# Shaping a minibinder against a Gemmatimonadota beta-lactamase

Our target was a beta-lactamase from Gemmatimonadota: MTRRAAALALALALASGPSRGQAPAARPAALSAVAFTRADTSRLHRTLDSIADAHHGVTGYAIHNLDTGERLSRRGDETFPTASLVKVPVMVTVYDLVAKGQLRLDDPLTLLEIDKVGGSGVLHLLHNGLGLTVRDATALMIAVSDNTATNLLLDRILIRRVWAKMEALGLPHTKVHHKVSTWASSVAPDSTRKYGLGVTTPTEMATLFGLIANGRAVSPAADSAMLALLDANQDGDRMQRYVTGVRNPHKTGSVDASRTECTIYFLQSRVVACALTRENADQLWTVDQEAHLTLGAIGRAVVAAWPRAVAPAVSPR

The starting minibinder was: MALSPQVAGLIILANIYKAKKENPKMSKKALEKFYESLKKYYEKRYPGSEEIKKSLEKAKKIIE

A model of the two together, with the target as the first chain:
């Protein structure tokens, strides 16, 4: 009972040929095939843990190189307040409803006094009766963390649909609880008392950003549009603080005792990095407060662990 | 996938408002330097846009 070992073994040997180092779709088509370089992940892990240990608060992180499969985490399955990082799940749900024909990006919204809430953004400063679209509100929610835009969208999509979409993606600990600054709108009062606006884990948010980067959160077209919105975010004082020349779509969150951020670094390979903090001793609202420096150090260490894109692809698009 | 000039203008205003609010001790000179970086970025991407011009004028008044 030989498996026709001579002929089958030859076919299997040829079929078991070497893997190729083909560059993923994130590289320009004009580049030669490039094998993905792996990091010294033990050293990176020690560096990130040293940074986290020095922080006066609780730090969790999740790092995922989408192209090499390398992963690192600290408190990756622990729950953290999201603050405005939860606006990314809200955006994904907007695009999901659009893909299902239950919403249109060009659907009109009207800014009314009753809709306005303070905090980040600009809509609360504008005249009542201003017309905008779901598309425009989504862009403001992501690019400048506009709280009024967020609440306009949550009125249209409903908090429980955000929960349903996150569950469908396998992200059961990622939830928005209420409209911004309106605790009475909470659908989960106990979780609101503990986490405020929303809750996640470092691993779940890294998974979500990885899905978006791979065109698997909603669709390739929708996910590309969502990355473009994340590219428009100009908060540069955290994980981007010490990084130049790297495309890094991202979203931040801030409350008194928490700073959060997720980003994708487009190096030679695509590296998702999420860092979330809670119980921070430094609660100042300044650009150089301790958690911003902690996130900046994390970002610098992550970017240093893998090579940059090779010329002529030094400028990704 | 460029943002509309209307949305881009709102983003300029939001960035200046945020910088001023989050940095109450930031000098007017430092805030003007940030403004100039935003102006350079958005004028390049929206050349000749009246909406960008008006948003930059509003942003400058916020600094004052």
């Amino acid at each position: 009972m030989t498996r026709r070992a001579a002929a089958l073994a030859l076919a299997l040997a040829l079929a078991s040929g070497p893997s190729r180092g083909q560059a993923p779709a994130a590289r320009p088509a004009a580049l030669s095939a490039v094998a993905f370089t792996r990091a010294d992940t033990s050293r990176l892990h020690r560096t990130l843990d040293s940074i986290a240990d020095a922080h006066h608060g609780v730090t969790g992180y999740a790092i995922h190189n989408l192209d090499t499969g390398e992963r690192l985490s600290r408190r990756g399955d622990e729950t953290f307040p999201t603050a405005s990082l939860v606006k990314v799940p809200v955006m994904v749900t907007v695009y999901d409803l659009v893909a299902k024909g239950q919403l249109r990006l060009d659907d009109p919204l009207t800014l009314l006094e009753i809709d306005k809430v303070g905090g980040s953004g600009v809509l609360h400063l504008l005249h009542n009766g201003l017309g905008l679209t779901v598309r425009d509100a989504t862009a403001l929610m992501i690019a400048v963390s506009d709280n009024t835009a967020t609440n306009l969208l949550l009125d249209r999509i409903l908090i429980r649909r955000v929960w349903a979409k996150m569950e469908a993606l396998g992200l059961p600990h990622t939830k928005v609880h209420h409209k911004v600054s309106t605790w009475a709108s909470s659908v989960a009062p106990d979780s609101t008392r503990k986490y405020g606006l929303g809750v996640t884990t470092p691993t779940e948010m890294a998974t979500l950003f990885g899905l978006i980067a791979n065109g698997r959160a909603v669709s390739p077209a929708a996910d590309s549009a969502m990355l473009a919105l994340l590219d428009a975010n100009q908060d540069g004082d955290r994980m981007q603080r010490y990084v130049t020349g790297v495309r890094n779509p991202h979203k931040t969150g801030s409350v008194d005792a928490s700073r959060t951020e997720c980003t994708i670094y487009f190096l030679q390979s695509r590296v998702v990095a999420c860092a979330l903090t809670r119980e921070n001793a430094d609660q100042l609202w300044t650009v150089d407060q301790e958690a911003h420096l902690t996130l900046g150090a994390i970002g610098r260490a992550v970017v240093a662990a893998w090579p940059r894109a090779v010329a002529p692809a030094v400028s990704p698009r | 996938m460029a943002l509309s000039p209307q949305v881009a203008g709102l983003i300029i205003l939001a960035n200046i408002y945020k910088a001023k609010k989050e940095n109450p001790k930031m000098s007017k000179k430092a805030l003007e330097k940030f403004y100039e970086s935003l102006k350079k970025y958005y004028e390049k991407r929206y050349p000749g846009s009246e909406e960008i011009k008006k948003s930059l004028e509003k942003a400058k008044k916020i600094i004052e």

Every structure and binding effect that follows was computed, and none was observed in an experiment.

## Along the first helix

Let's begin with L10A, in the binder's first helix, where the leucine lay against target V122, L126 and L140. Benchmarked against the starting design, our first incumbent, the variant ranked far lower for predicted binding. It could not be placed reliably on the target. Alanine was probably too short to cover that hydrophobic patch, and L10 stayed.

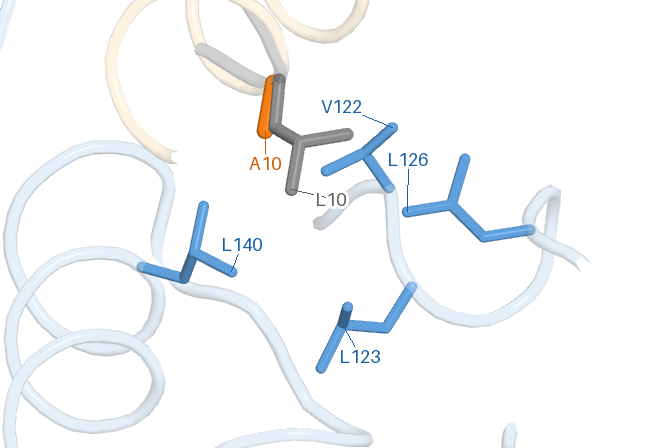
L10A beside target V122, L123, L126 and L140, with the old side chain in gray, the new one in orange and target residues in blue. Each close-up shows one of several predicted models, with close polar atoms joined by dashes; a bond that most other predictions lack is treated as absent in the text.

Round two moved one turn along the helix to A14H, where the alanine touched target V122 and V144. For this variant, we expected much stronger binding than the incumbent's. Histidine kept both contacts and reached target Q234, and the binder shifted. Its S4 gained a hydrogen bond to target D136, its Q6 gained one to the backbone of target G131, and its V7 met target A139. Meanwhile, binder I11 left target A143 and V144, and binder Y42 lost a hydrogen bond to target Q234. So the benefit may have come from the new seating as well as the larger side chain. A14H was carried forward.

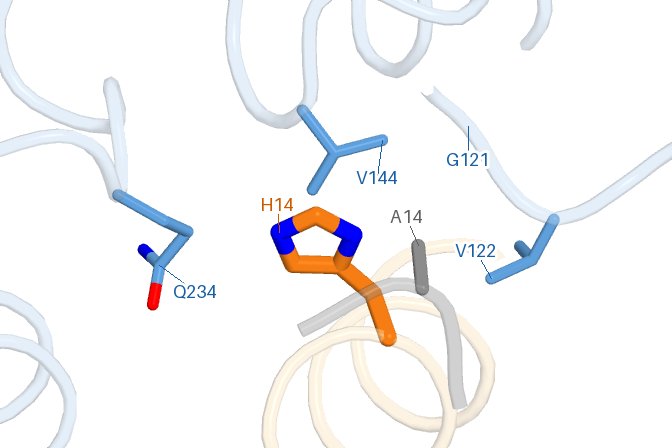
A14H with target G121, V122, V144 and Q234.

Next came Q6L, near the start of that helix, replacing the glutamine that now bonded to the backbone of target G131. Its predicted affinity, set against the incumbent's, came out ahead. The leucine settled against target L132. Why trade away a hydrogen bond? An exposed one competes with water, so burying two greasy side chains together was plausibly worth more. The incumbent became Q6L/A14H.

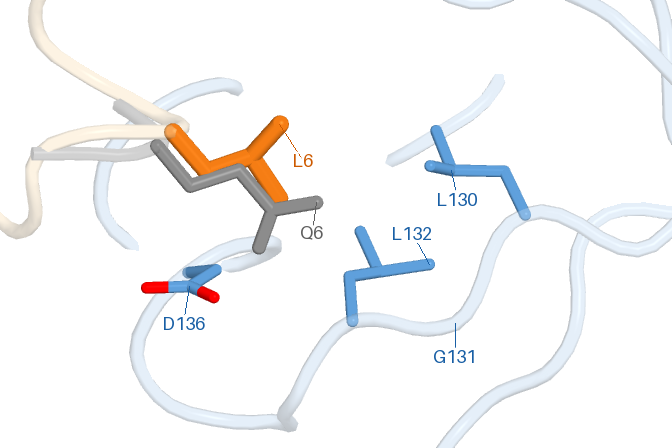
Q6L with target L130, G131, L132 and D136.

## The second helix and the site beside target Q234

Round four tried F34V in the binder's second helix, where the phenylalanine rested on target A5. With this mutation, modelled binding appeared essentially unaffected. Valine made no lasting contact, which suggested that the touch on the target's N-terminal stretch contributed little. The incumbent kept F34.

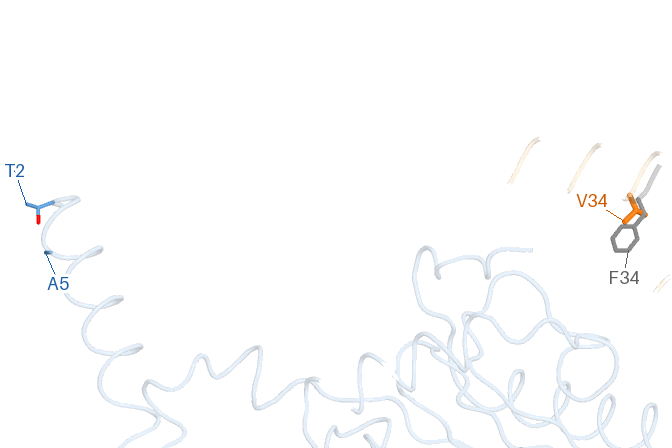
F34V with target T2 and A5.

Back on the first helix, N15F replaced an asparagine that hydrogen-bonded to target Q234. Compared with the incumbent, it ranked far lower for predicted binding. No dependable arrangement of the complex emerged, leaving us no new contacts to inspect. Phenylalanine could not supply that hydrogen bond, and its bulk may also have been hard to accommodate.

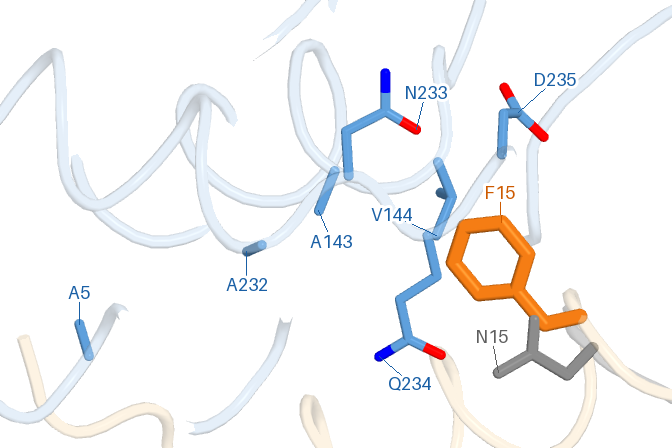
N15F with target residues including A143, V144, Q234 and D235.

Round six, N15G, removed that asparagine side chain, the partner of target Q234, altogether. Here we expected much weaker binding than the incumbent's. Glycine held no stable contact. Binder H14 exchanged target Q234 for G121, and binder Y17 picked up target H124. Bulk could not be the trouble this time, so the missing hydrogen bond was a likely cause, perhaps compounded by glycine's tendency to loosen a helix. N15 stayed.

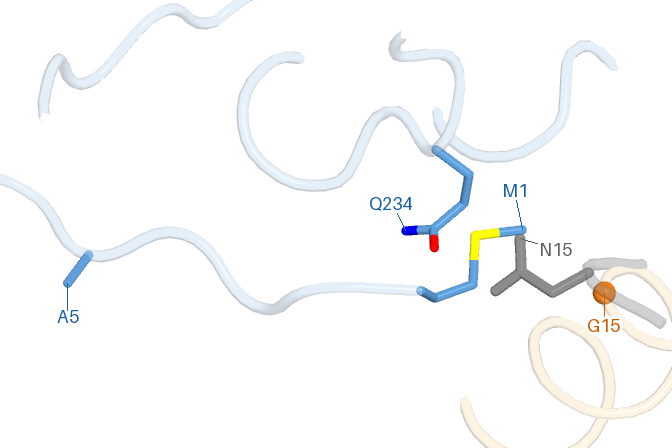
N15G with target M1, A5 and Q234.

Y41F then took the hydroxyl off a second-helix tyrosine that had no persistent contact with the target. Its computed affinity came out about even with the incumbent's. Phenylalanine did not engage the target either, so the hydroxyl presumably had little bearing on the interface. The mutation was not kept.

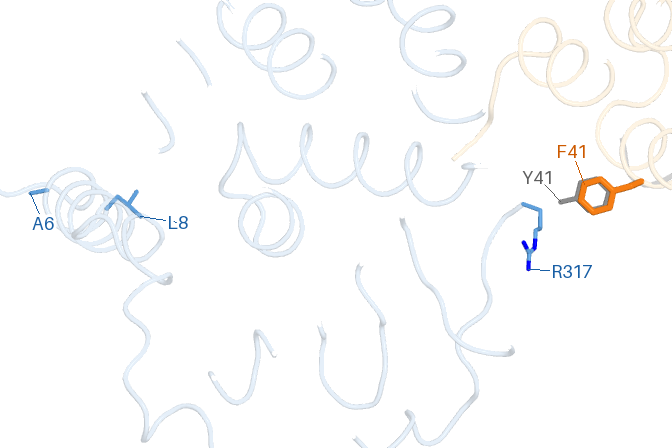
Y41F with target A6, L8 and R317.

Round eight was N15S, putting a shorter polar side chain in place of the asparagine bonded to target Q234. In its presence, predicted binding appeared diminished. Serine only grazed that glutamine, and binder H14 again moved from target Q234 to G121. The penalty was smaller than with glycine or phenylalanine, but serine seemingly lacked the reach to make the bond. The asparagine remained.

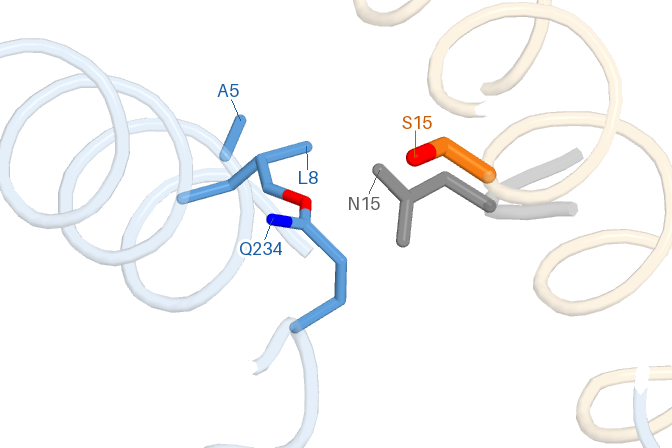
N15S with target A5, L8 and Q234.

## The loop beside target D136

Now to S4F, in the loop leading into the binder's first helix, where serine hydrogen-bonded to target D136. Against the incumbent, this variant ranked far lower for computed binding. The prediction offered no trustworthy placement for it. A small hydroxyl suits an aspartate, and a large nonpolar ring probably both forfeited the bond and crowded the charge. S4 was retained.

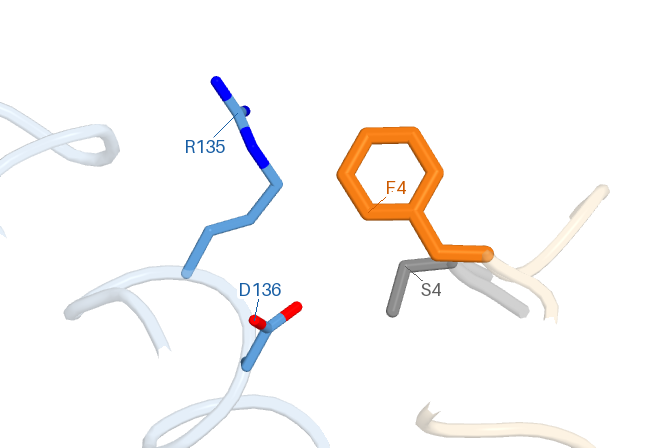
S4F with target R135 and D136.

## Around target V122 and V144

Round ten made Y17F in the first helix, where the tyrosine leaned on target V122 and L125. For this variant, we expected weaker binding than the incumbent's. The new ring found no lasting contact, the binder shifted, and its L6 came away from target L132. The hydroxyl may have helped orient the ring at the boundary with water, although no hydrogen bond to the target explained its role. Y17 stayed.

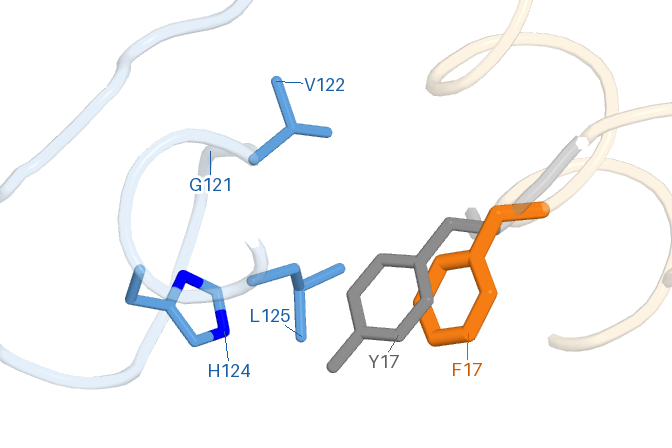
Y17F with target G121, V122, H124 and L125.

One turn back, L13I swapped a leucine touching target V122 for its isomer. The modelled affinity came out behind the incumbent's. Isoleucine still reached that valine, but binder H14 lost target Q234, and K58, in the binder's third helix, lost target L126. Branching closer to the backbone perhaps disturbed the surrounding fit, and the mutation was dropped.

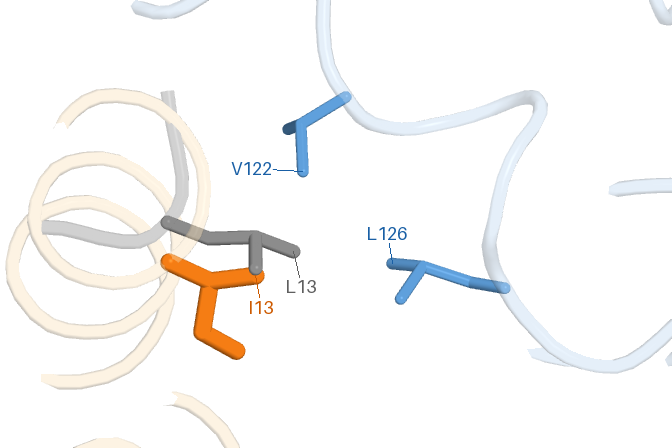
L13I with target V122 and L126.

Round twelve, L13Q, put a polar amide where that same leucine met target V122. With glutamine there, predicted binding appeared greatly diminished. The side chain lost its hold on the target and the binder moved. Although binder N15 gained packing against target Q234, binder L6, Y17 and K58 parted from target L132, L125 and L126, respectively. Together, the two mutations suggested a need for both hydrophobicity and leucine's shape. L13 remained.

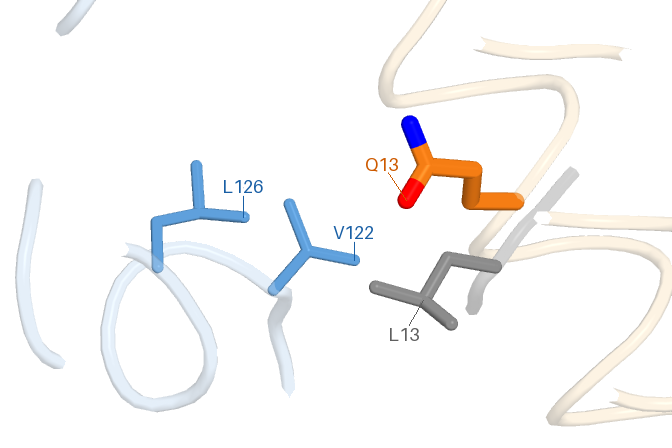
L13Q with target V122 and L126.

Then came I11Y, also in the first helix, enlarging an isoleucine that sat against target Q234. Benchmarked against the incumbent, it ranked far lower for predicted binding. Notice that tyrosine kept that contact and added target A143 and V144. But the binder shifted, pulling its L6 from target L132 and its V7 from target A139. The big ring may have won local contacts by levering the start of the helix away. I11 stayed.

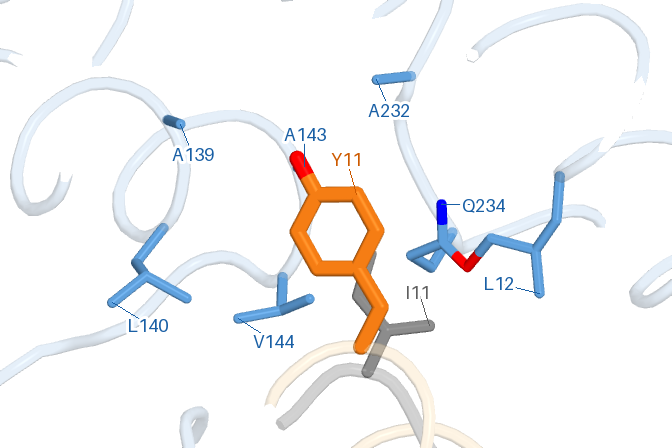
I11Y with target residues including A139, A143, V144 and Q234.

## The flanks at target A5 and L125

Round fourteen, F34N, put a small polar residue in place of the second-helix ring resting on target A5. We expected binding roughly on par with the incumbent's. Asparagine merely brushed target M1. As with valine, losing the ring seemed to cost little, pointing to a dispensable contact. The incumbent was unchanged.

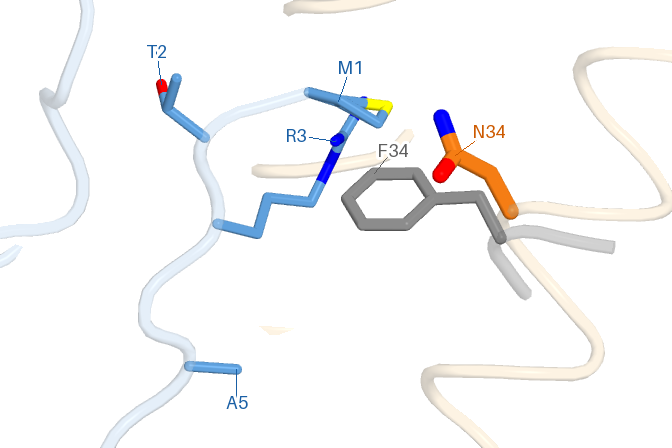
F34N with target M1, T2, R3 and A5.

Y17H gave a smaller ring to the first-helix position where tyrosine touched target V122 and L125. Its predicted affinity came out about even with the incumbent's. Histidine held on to target L125 as the binder shifted. Binder H14 traded target Q234 for G121, and binder K58 left target L126, so those two contacts were apparently not essential. Histidine, like tyrosine and unlike phenylalanine, has a polar group, which may explain why it was tolerated. It was not adopted.

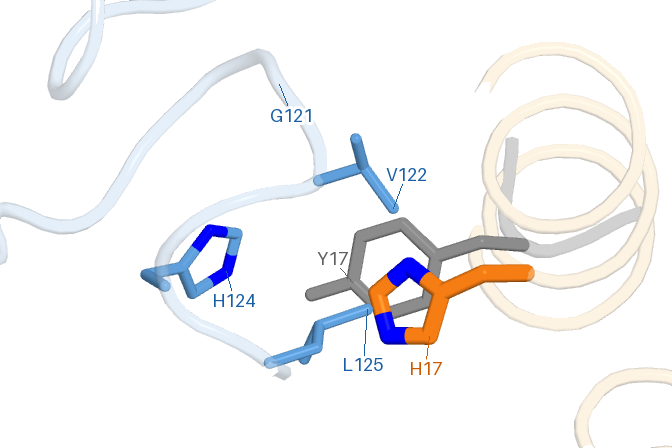
Y17H with target G121, V122, H124 and L125.

## The interface as a whole

The best design overall was Q6L/A14H, with a confidently modelled interface and far better predicted binding than the start.

Its sequence was: MALSPLVAGLIILHNIYKAKKENPKMSKKALEKFYESLKKYYEKRYPGSEEIKKSLEKAKKIIE

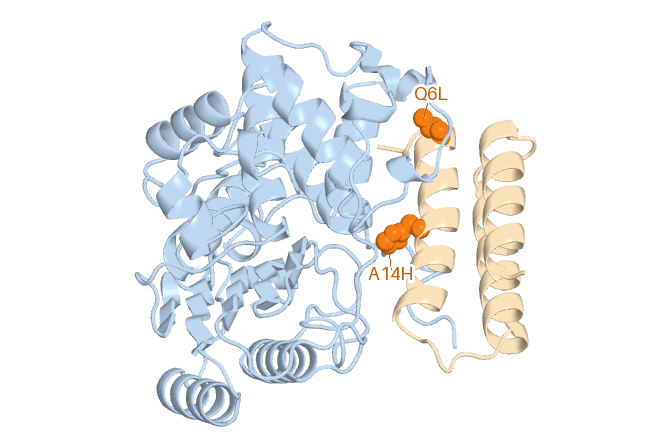
The whole final complex, with the target in pale blue, the binder in pale orange and the mutated side chains, L6 and H14, as orange spheres.

So what did this target want? The predictions favored a first helix that laid hydrophobic side chains across it: binder L6 on target L132, binder V7 on target D136, A139 and L140, binder L10 on target V122, L126 and L140, and binder L13 on target V122. Histidine at binder position 14, against target V144 and Q234, brought the largest predicted gain.

Around that core, they favored polar residues of suitable reach, with binder S4 and N15 hydrogen-bonding to target D136 and Q234, and tyrosine or histidine at binder position 17 beside target L125. Binder K18 formed a salt bridge with target D235, though neither it nor binder V7 was varied.

On the binder, the predictions argued against shrinking L10, making L13 polar or beta-branched, shortening N15, stripping the hydroxyl from Y17, and putting large aromatic rings at positions 4, 11 or 15. The mutations tried at positions 34 and 41 made little computed difference.